The binder covered a largely nonpolar surface of an SCP2 domain-containing protein from Gammaproteobacteria, made up of helical side chains and the loops beside them. All structures and outcomes here were computed, so any change in binding is a prediction rather than a measurement.

Target sequence: MDITLLLNTWQEALKDRFRSGFLPIEDTIFQFQFEAQAEAPLFLTANQQAFALFPGTHQVPTLTLFVSDHATALRLLTGEEDGMTAFMAGSYRADGNIILSQLLLYVFQQPALLQTQEVID

Starting sequence of the 94-residue minibinder: EEEEEEQEERREMYGSFLQFMEYLREFFRENGMEGMLPEVEGYLEEMYGLDPDDEEEYERIEEIFRRAWRLFREGVRRLRRRLEEREREREREQ

Modelled complex:
């Protein structure tokens, strides 16, 4: 897939899912690297107010997420795939603060676990 | 050979679970949730005492990780409550 088309696809899927102010995220650079012919890396920047997408590899990312392919990463971000389940299954790995990766997922979606706030596990 | 691949995968996952809990400690510390630290320390201590190459012990390792994840979820809920309270304060100041 052409990188411009890929970034537009991600932007369209994520623009209405980003929850401005949902969690106290500081300026963070999330680098994505892909195993399946990982030809097109990209990175996402986020804070409490906004996110942005960029092609390529950042020189000093906050953390790097290693995912099978672009579709899997997008399913995680859109909530079509559960983050804990994917992590335990080994569908993605993180180099750096794994907690930040989970906070990113929560910001783009309200996972089922947070929709019932009074439930104690 | 297949057994060697599975054992290596379990060892890799075990390392990732431990790393998650190390970052969970920092998450609680940075966000003023020191009251949750003894529970995380207990999870780490128990997990270190388990062998990821043993099937029964690996099941226990996974159960401990799920409990740690629930604790992380509680931490996220507390952060949300703080942000909601700050938003209500800003509205009152208007």
């Amino acid at each position: 897939m052409d990188i411009t088309l890929l970034l537009n696809t991600w932007q369209e899927a994520l623009k209405d899912r980003f929850r401005s102010g949902f969690l106290p995220i500081e300026d963070t650079i999330f680098q994505f690297q892909f195993e399946a012919q990982a030809e097109a890396p990209l990175f996402l920047t986020a804070n409490q107010q906004a996110f942005a997408l960029f092609p390529g590899t950042h020189q000093v990312p906050t953390l790097t997420l290693f995912v099978s392919d672009h579709a899997t990463a997008l399913r995680l971000l859109t909530g079509e795939e559960d983050g804990m389940t994917a992590f335990m299954a080994g569908s993605y790995r993180a180099d750096g603060n794994i907690i930040l990766s989970q906070l990113l997922l929560y910001v783009f979606q309200q996972p089922a676990l947070l929709q019932t706030q009074e439930v104690i596990d | 050979e297949e057994e060697e691949e599975e054992q290596e995968e379990r060892r890799e996952m075990y390392g990732s679970f431990l790393q998650f809990m190390e970052y969970l400690r920092e998450f609680f510390r940075e966000n003023g949730m020191e009251g949750m630290l003894p529970e995380v320390e207990g999870y780490l201590e128990e997990m270190y005492g388990l062998d990821p190459d043993d099937e029964e012990e690996y099941e226990r390792i996974e159960e401990i990780f799920r409990r740690a994840w629930r604790l992380f979820r509680e931490g996220v809920r507390r952060l949300r409550r703080r942000l909601e309270e700050r938003e209500r304060e800003r509205e009152r100041e208007q």

The binder's helices 1 and 3 lay across target Met84, Phe87, Met88 and the stretch from Gly96 to Tyr106, with the end of helix 3 reaching the target loop around Phe22. Each mutant was made from, and compared with, the reference, meaning the best design up to that point. All mutations were in the binder.

Arg66 to Phe and Glu84 to Asp, both in helix 3, were together predicted to be harmful. Arg66 had rested on target Met88, and the ring added Met84. Asp84 formed a salt bridge with target Arg19, where the glutamate had had no lasting partner. Binder Gln19 lost target Ile98, but the contacts gave no clear reason why the gains failed to pay off.

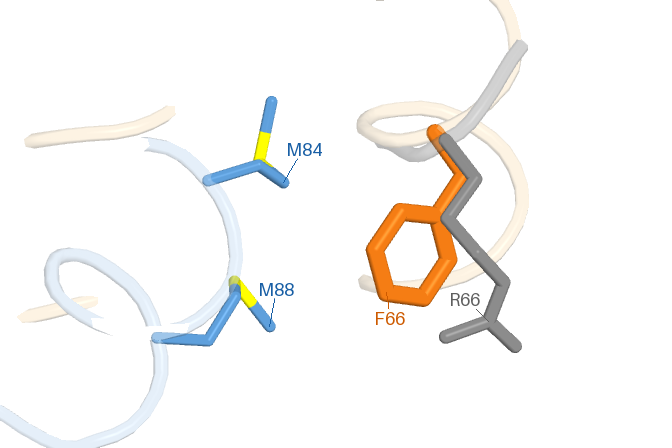
Arg66 to Phe beside target Met84 and Met88, with the old side chain in gray, the new one in orange and target residues in blue. Each close-up shows one of several predicted models, with close polar atoms joined by dashes; only those that persist from model to model count as bonds in the text.

With Phe20 to Asn in helix 1, the binder was predicted to bind far more weakly. The ring had covered target Ile98 and Ile99, whereas the amide reached only Ile98, hydrogen bonding to its backbone. The binder shifted, and its Met13, Ser16 and Gln19 came off the target. A small polar group was probably a poor substitute for a broad ring against isoleucines.

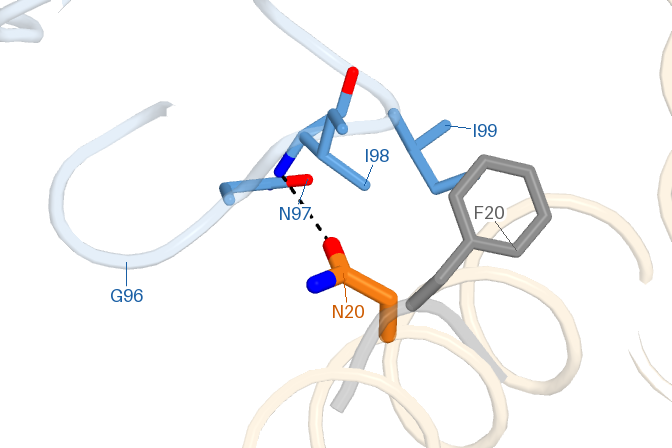
Phe20 to Asn, with target Gly96, Asn97, Ile98 and Ile99.

Phe27 to Tyr in helix 1, combined with Arg73 to Val in helix 3, was computed to be unfavorable. Tyr27 kept target Ile99 but lost Leu103. Arg73 had only grazed target Tyr106 and Leu113, and valine grazed just Tyr106. A hydroxyl may have suited the nonpolar site at 27 poorly, though the two effects could not be separated.

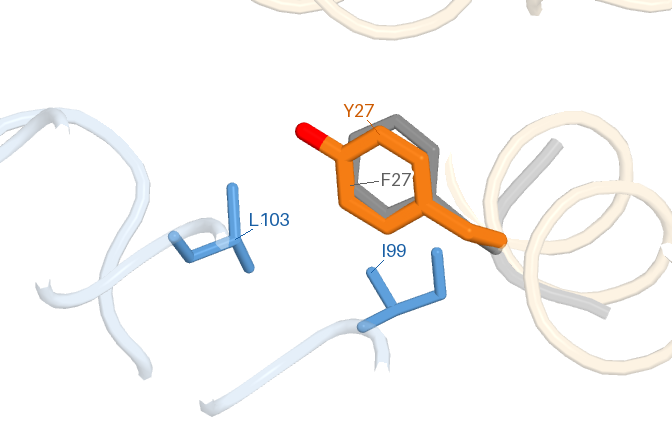
Phe27 to Tyr near target Ile99 and Leu103.

A mutant carrying Met13 to Phe in helix 1 and Glu62 to Trp in helix 3 was much less likely to bind, by the model. Both original residues had leaned on target Met88. No reliable placement of the mutant emerged, so crowding by the added rings was only a possible explanation.

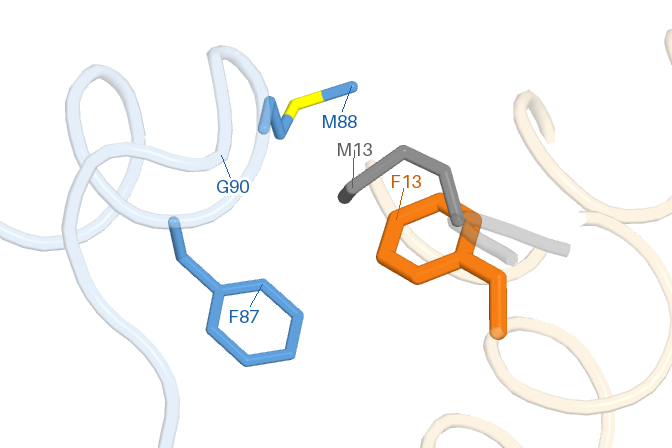
Met13 to Phe, shown with target Phe87, Met88 and Gly90.

Arg66 to Met was predicted to weaken binding. The side chain traded target Met88 for Met84. As with phenylalanine, a more hydrophobic residue brought no benefit here, perhaps because arginine can lay its carbon chain on the target while leaving its charge in water.

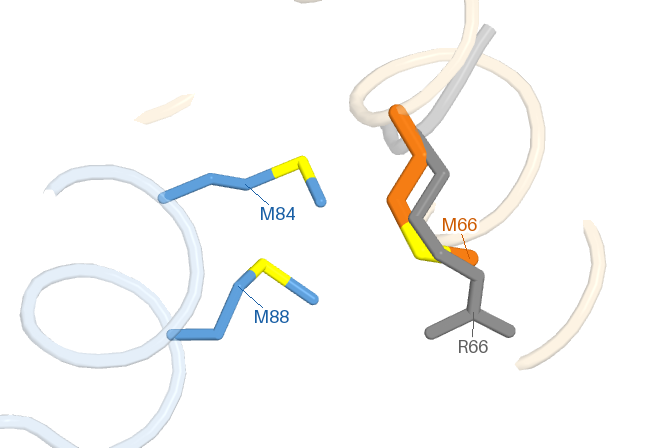
Arg66 to Met alongside target Met84 and Met88.

Phe72 to Tyr, in helix 3, was computed to be strongly unfavorable. The ring still sat among target Ile99, Gln102, Leu103 and Tyr106, and gained hydrogen bonds to the backbone of Gln102 and Leu103, while binder Gln19 lost target Ile98. Burying a hydroxyl means stripping away its water, and the new bonds may not have repaid that cost.

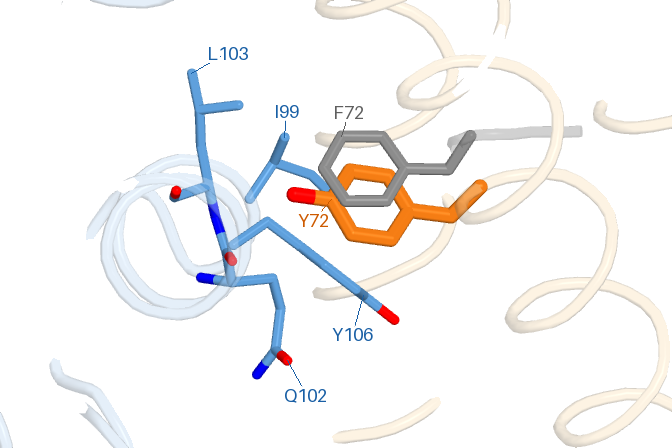
Phe72 to Tyr among target Ile99, Gln102, Leu103 and Tyr106.

Tyr23 to Glu in helix 1, with Arg73 to Trp, was predicted to be harmless but no improvement. Tyr23 had lain over target Gly96, Asn97 and Ile99. Glutamate gave up Gly96 and hydrogen bonded to the backbone of Ile98 and Ile99, and binder Gln19 bonded to that of Gly96. Trp73 settled against target Tyr106 while binder Phe72 lost it, so gains and losses may have cancelled.

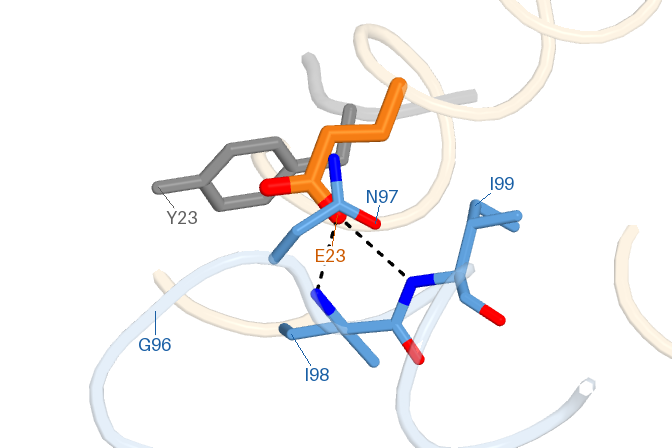
Tyr23 to Glu next to target Gly96, Asn97, Ile98 and Ile99.

Phe27 to Leu made the design far less likely to bind, by the model. Phenylalanine had spanned target Ile99 and Leu103, and without it the binder could not be placed with confidence. Leucine is also hydrophobic, which suggested that the ring's reach and flat shape mattered too.

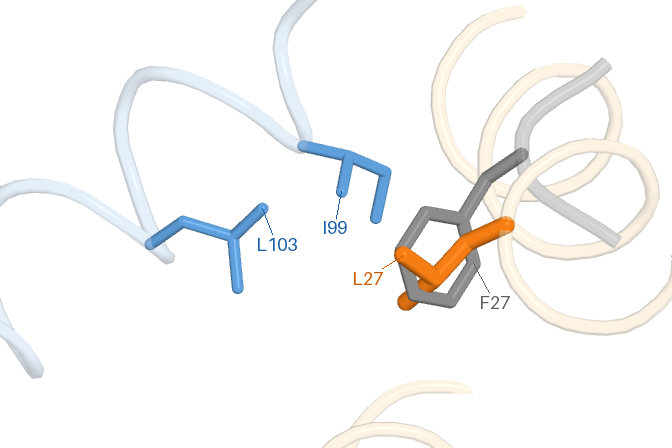
Phe27 to Leu, with target Ile99 and Leu103.

The Phe17 to Tyr mutant, altered in helix 1, was predicted to bind more tightly and became the reference. Both rings rested on target Phe87 and Met88, and no new hydrogen bond appeared, so the contacts did not account for the gain. Possibly the hydroxyl stayed in water while the ring preserved the packing.

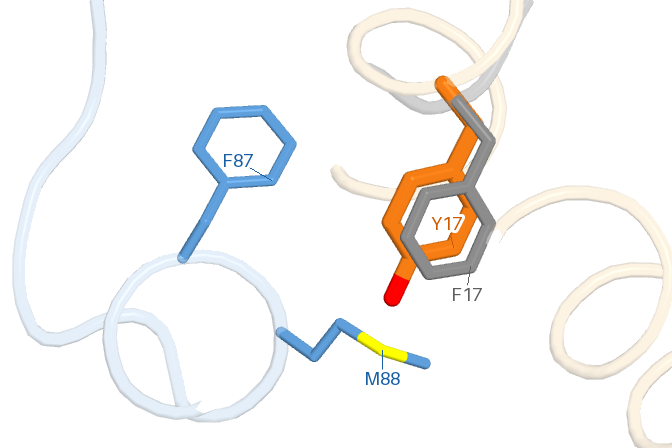
Phe17 to Tyr against target Phe87 and Met88.

Phe72 to Tyr, now on the Tyr17 background, was predicted to be harmful. The hydrogen bonds to the backbone of target Gln102 and Leu103 returned, but the ring no longer packed against Leu103 or Tyr106. Binder Phe27 also lost Leu103, and binder Val76 and Leu79 left target Leu23 and Pro24. This again suggested that the site accommodated a hydroxyl poorly.

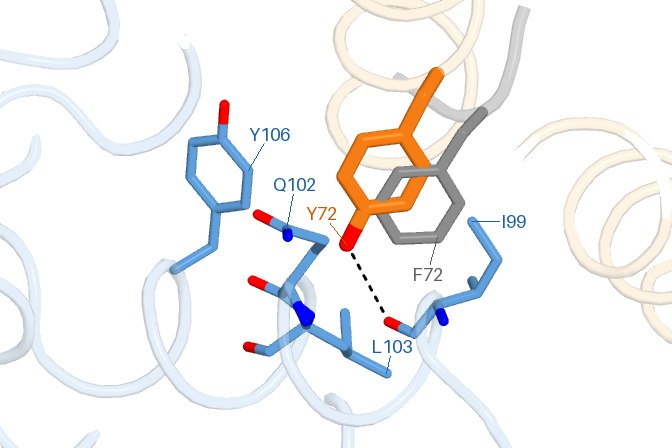
Phe72 to Tyr on the Tyr17 background, with target Ile99, Gln102, Leu103 and Tyr106.

Tyr23 to Gln left predicted binding about the same, and the reference stood. In place of ring packing, the amide hydrogen bonded to the backbone of target Gly96, Ile98 and Ile99 while still touching Asn97. Accessible backbone probably let this spot accept polar and aromatic residues alike. Farther off, binder Val76 and Leu79 moved from target Leu23 and Pro24 to Phe22, and binder Arg80 lost a hydrogen bond to the Phe22 backbone.

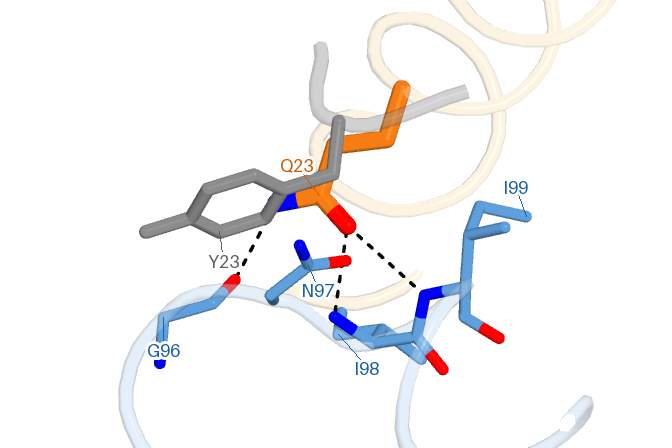
Tyr23 to Gln beside target Gly96, Asn97, Ile98 and Ile99.

Phe27 to Glu was computed to be unfavorable. Glutamate kept target Ile99 and hydrogen bonded to Asn97, but Leu103 was lost and the binder changed position. As with the tyrosine and leucine mutants, the result fitted a need for a nonpolar ring long enough to reach Leu103.

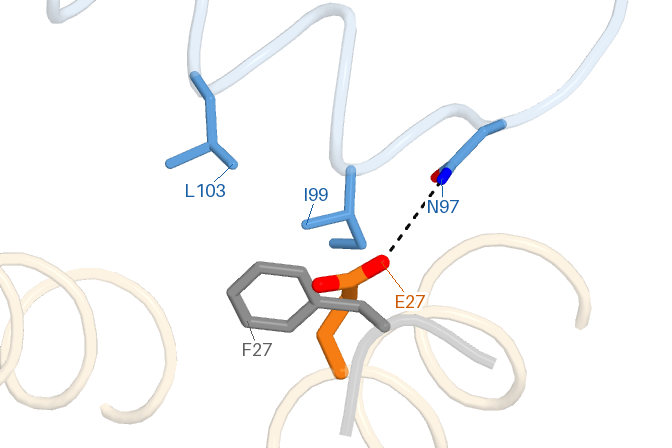
Phe27 to Glu near target Asn97, Ile99 and Leu103.

Trp69 to Tyr and Phe72 to Trp, both in helix 3, were jointly computed to be neutral and were not kept. Tyr69 retained target Gly83, Met84 and Gln102, gave up Phe87, and added a hydrogen bond to Gln102. Trp72 met the same target residues as phenylalanine had, so there appeared to be room for a larger ring, at least beside the smaller residue at 69.

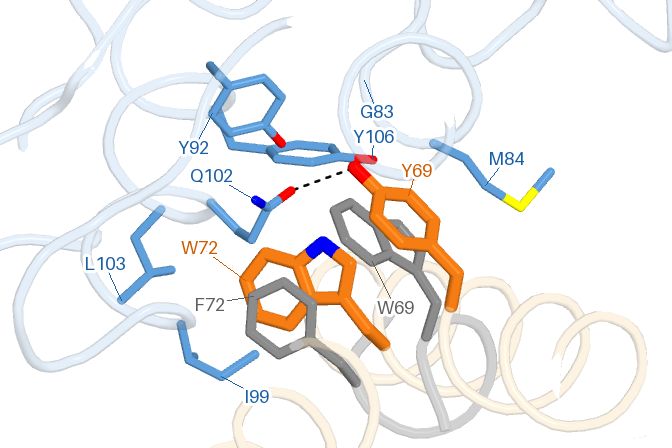
Trp69 to Tyr and Phe72 to Trp, with target Gly83, Met84, Ile99, Gln102, Leu103 and Tyr106.

Weaker binding was predicted for Met13 to Glu. In the reference, methionine lay on target Phe87 and Met88, whereas glutamate only brushed Met88. A flexible nonpolar chain probably suited that patch better than a charge. The helix 3 contacts near target Phe22 also rearranged, but they had done so in neutral mutants too and explained little.

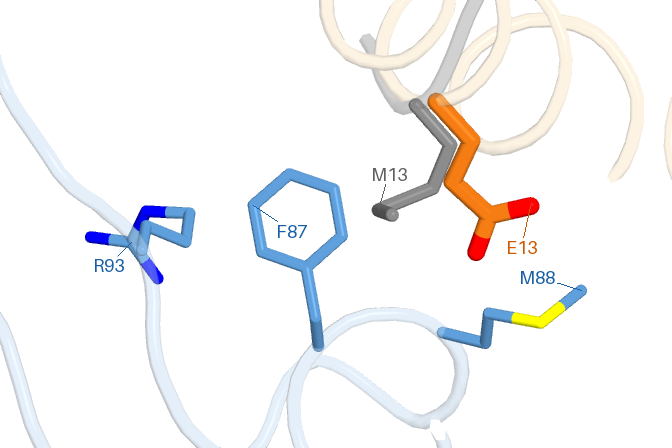
Met13 to Glu, with target Phe87, Met88 and Arg93.

Ser16 to Val together with Tyr17 to Glu, in helix 1, was predicted to be very harmful. Valine touched target Phe87 just as serine had, but Glu17 made no consistent contact where the ring had covered Phe87 and Met88. The missing ring was the likelier cause, although valine's lower helix propensity could have contributed.

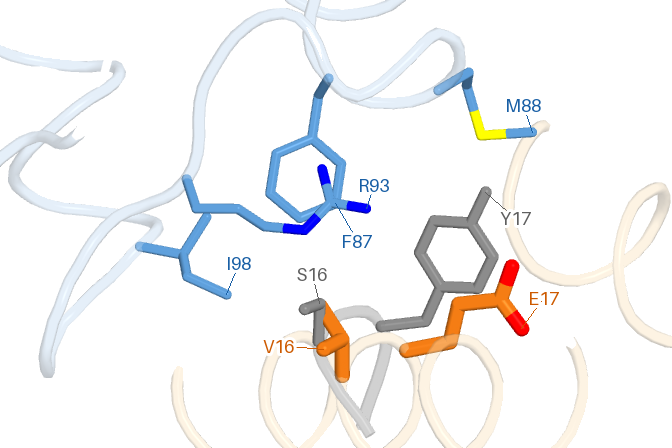
Ser16 to Val and Tyr17 to Glu near target Phe87, Met88, Arg93 and Ile98.

Leu24 to Phe, in helix 1, gave a mutant predicted to bind much more weakly. Leucine had sat against target Ile99, and the larger ring scarcely reached it. The space between binder Phe20 and Phe27 may have been too tight for another rigid aromatic side chain.

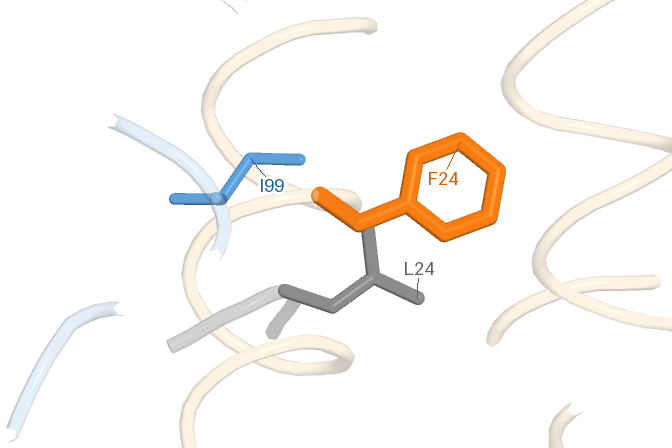
Leu24 to Phe beside target Ile99.

Phe72 to Leu with Leu83 to Ser, both in helix 3, was about as likely to bind as the reference, by the model, and was not adopted. Leu72 held target Ile99 and Gln102 but lost Leu103 and Tyr106. Ser83 exchanged packing on target Leu23 and Pro24 for contact with Gly21, including a backbone hydrogen bond, and binder Arg73 bonded to target Tyr106. Either these bonds offset the lost packing or position 72 was fairly tolerant of size.

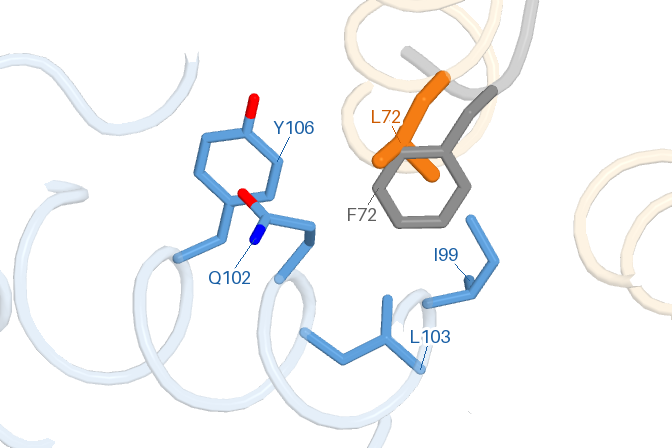
Phe72 to Leu among target Ile99, Gln102, Leu103 and Tyr106.

Glu12 to His in helix 1, paired with Trp69 to Tyr, was computed to be favorable, and both were kept. His12 lightly touched target Arg93, where glutamate had had no stable contact. Tyr69 lost target Gly83 and Phe87, stayed on Met84 and Gln102, and hydrogen bonded to Gln102. That bond may have helped, but it had also formed in the neutral mutant with Trp72, and neither mutation was tested alone.

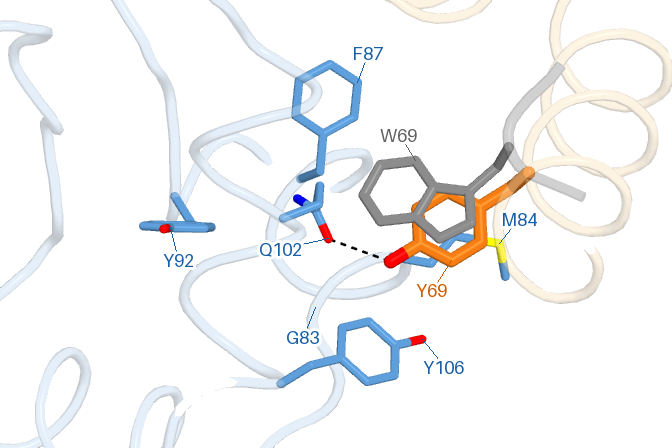
Trp69 to Tyr, with target Gly83, Met84, Phe87, Gln102 and Tyr106.

The best design overall thus carried Glu12 to His, Phe17 to Tyr and Trp69 to Tyr. It was predicted to bind far more tightly than the starting design, with a confidently modelled interface that included a salt bridge between binder Arg73 and target Asp82.

Final sequence: EEEEEEQEERRHMYGSYLQFMEYLREFFRENGMEGMLPEVEGYLEEMYGLDPDDEEEYERIEEIFRRAYRLFREGVRRLRRRLEEREREREREQ

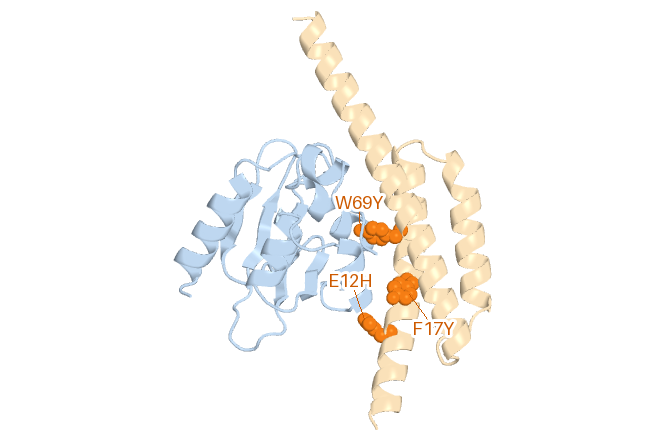
The whole final complex, with the target in pale blue, the binder in pale orange and side chains that differ from the start as orange spheres.

The predictions favored well-fitted nonpolar cover on two target patches. Over Ile98, Ile99 and Leu103, the binder did best with phenylalanine at 20 and 27 and leucine at 24. Over Phe87 and Met88, it did best with methionine at 13 and an aromatic ring at 17, preferably tyrosine, with arginine retained at 66. Binder position 72 suited a hydrophobic side chain without a hydroxyl, with tryptophan and leucine tolerated in double mutants. Polar groups were accepted at 23, facing target backbone, and at 69, where tyrosine bonded to target Gln102 and was favored in combination with His12.

The predictions argued against polar or charged replacements at binder positions 13, 20 and 27, and probably a charge at 17. They also disfavored leucine at 27, tyrosine at 72 and extra bulk at 24 or at 13 and 62 together. New hydrogen bonds generally did not make up for disturbed packing on the two patches.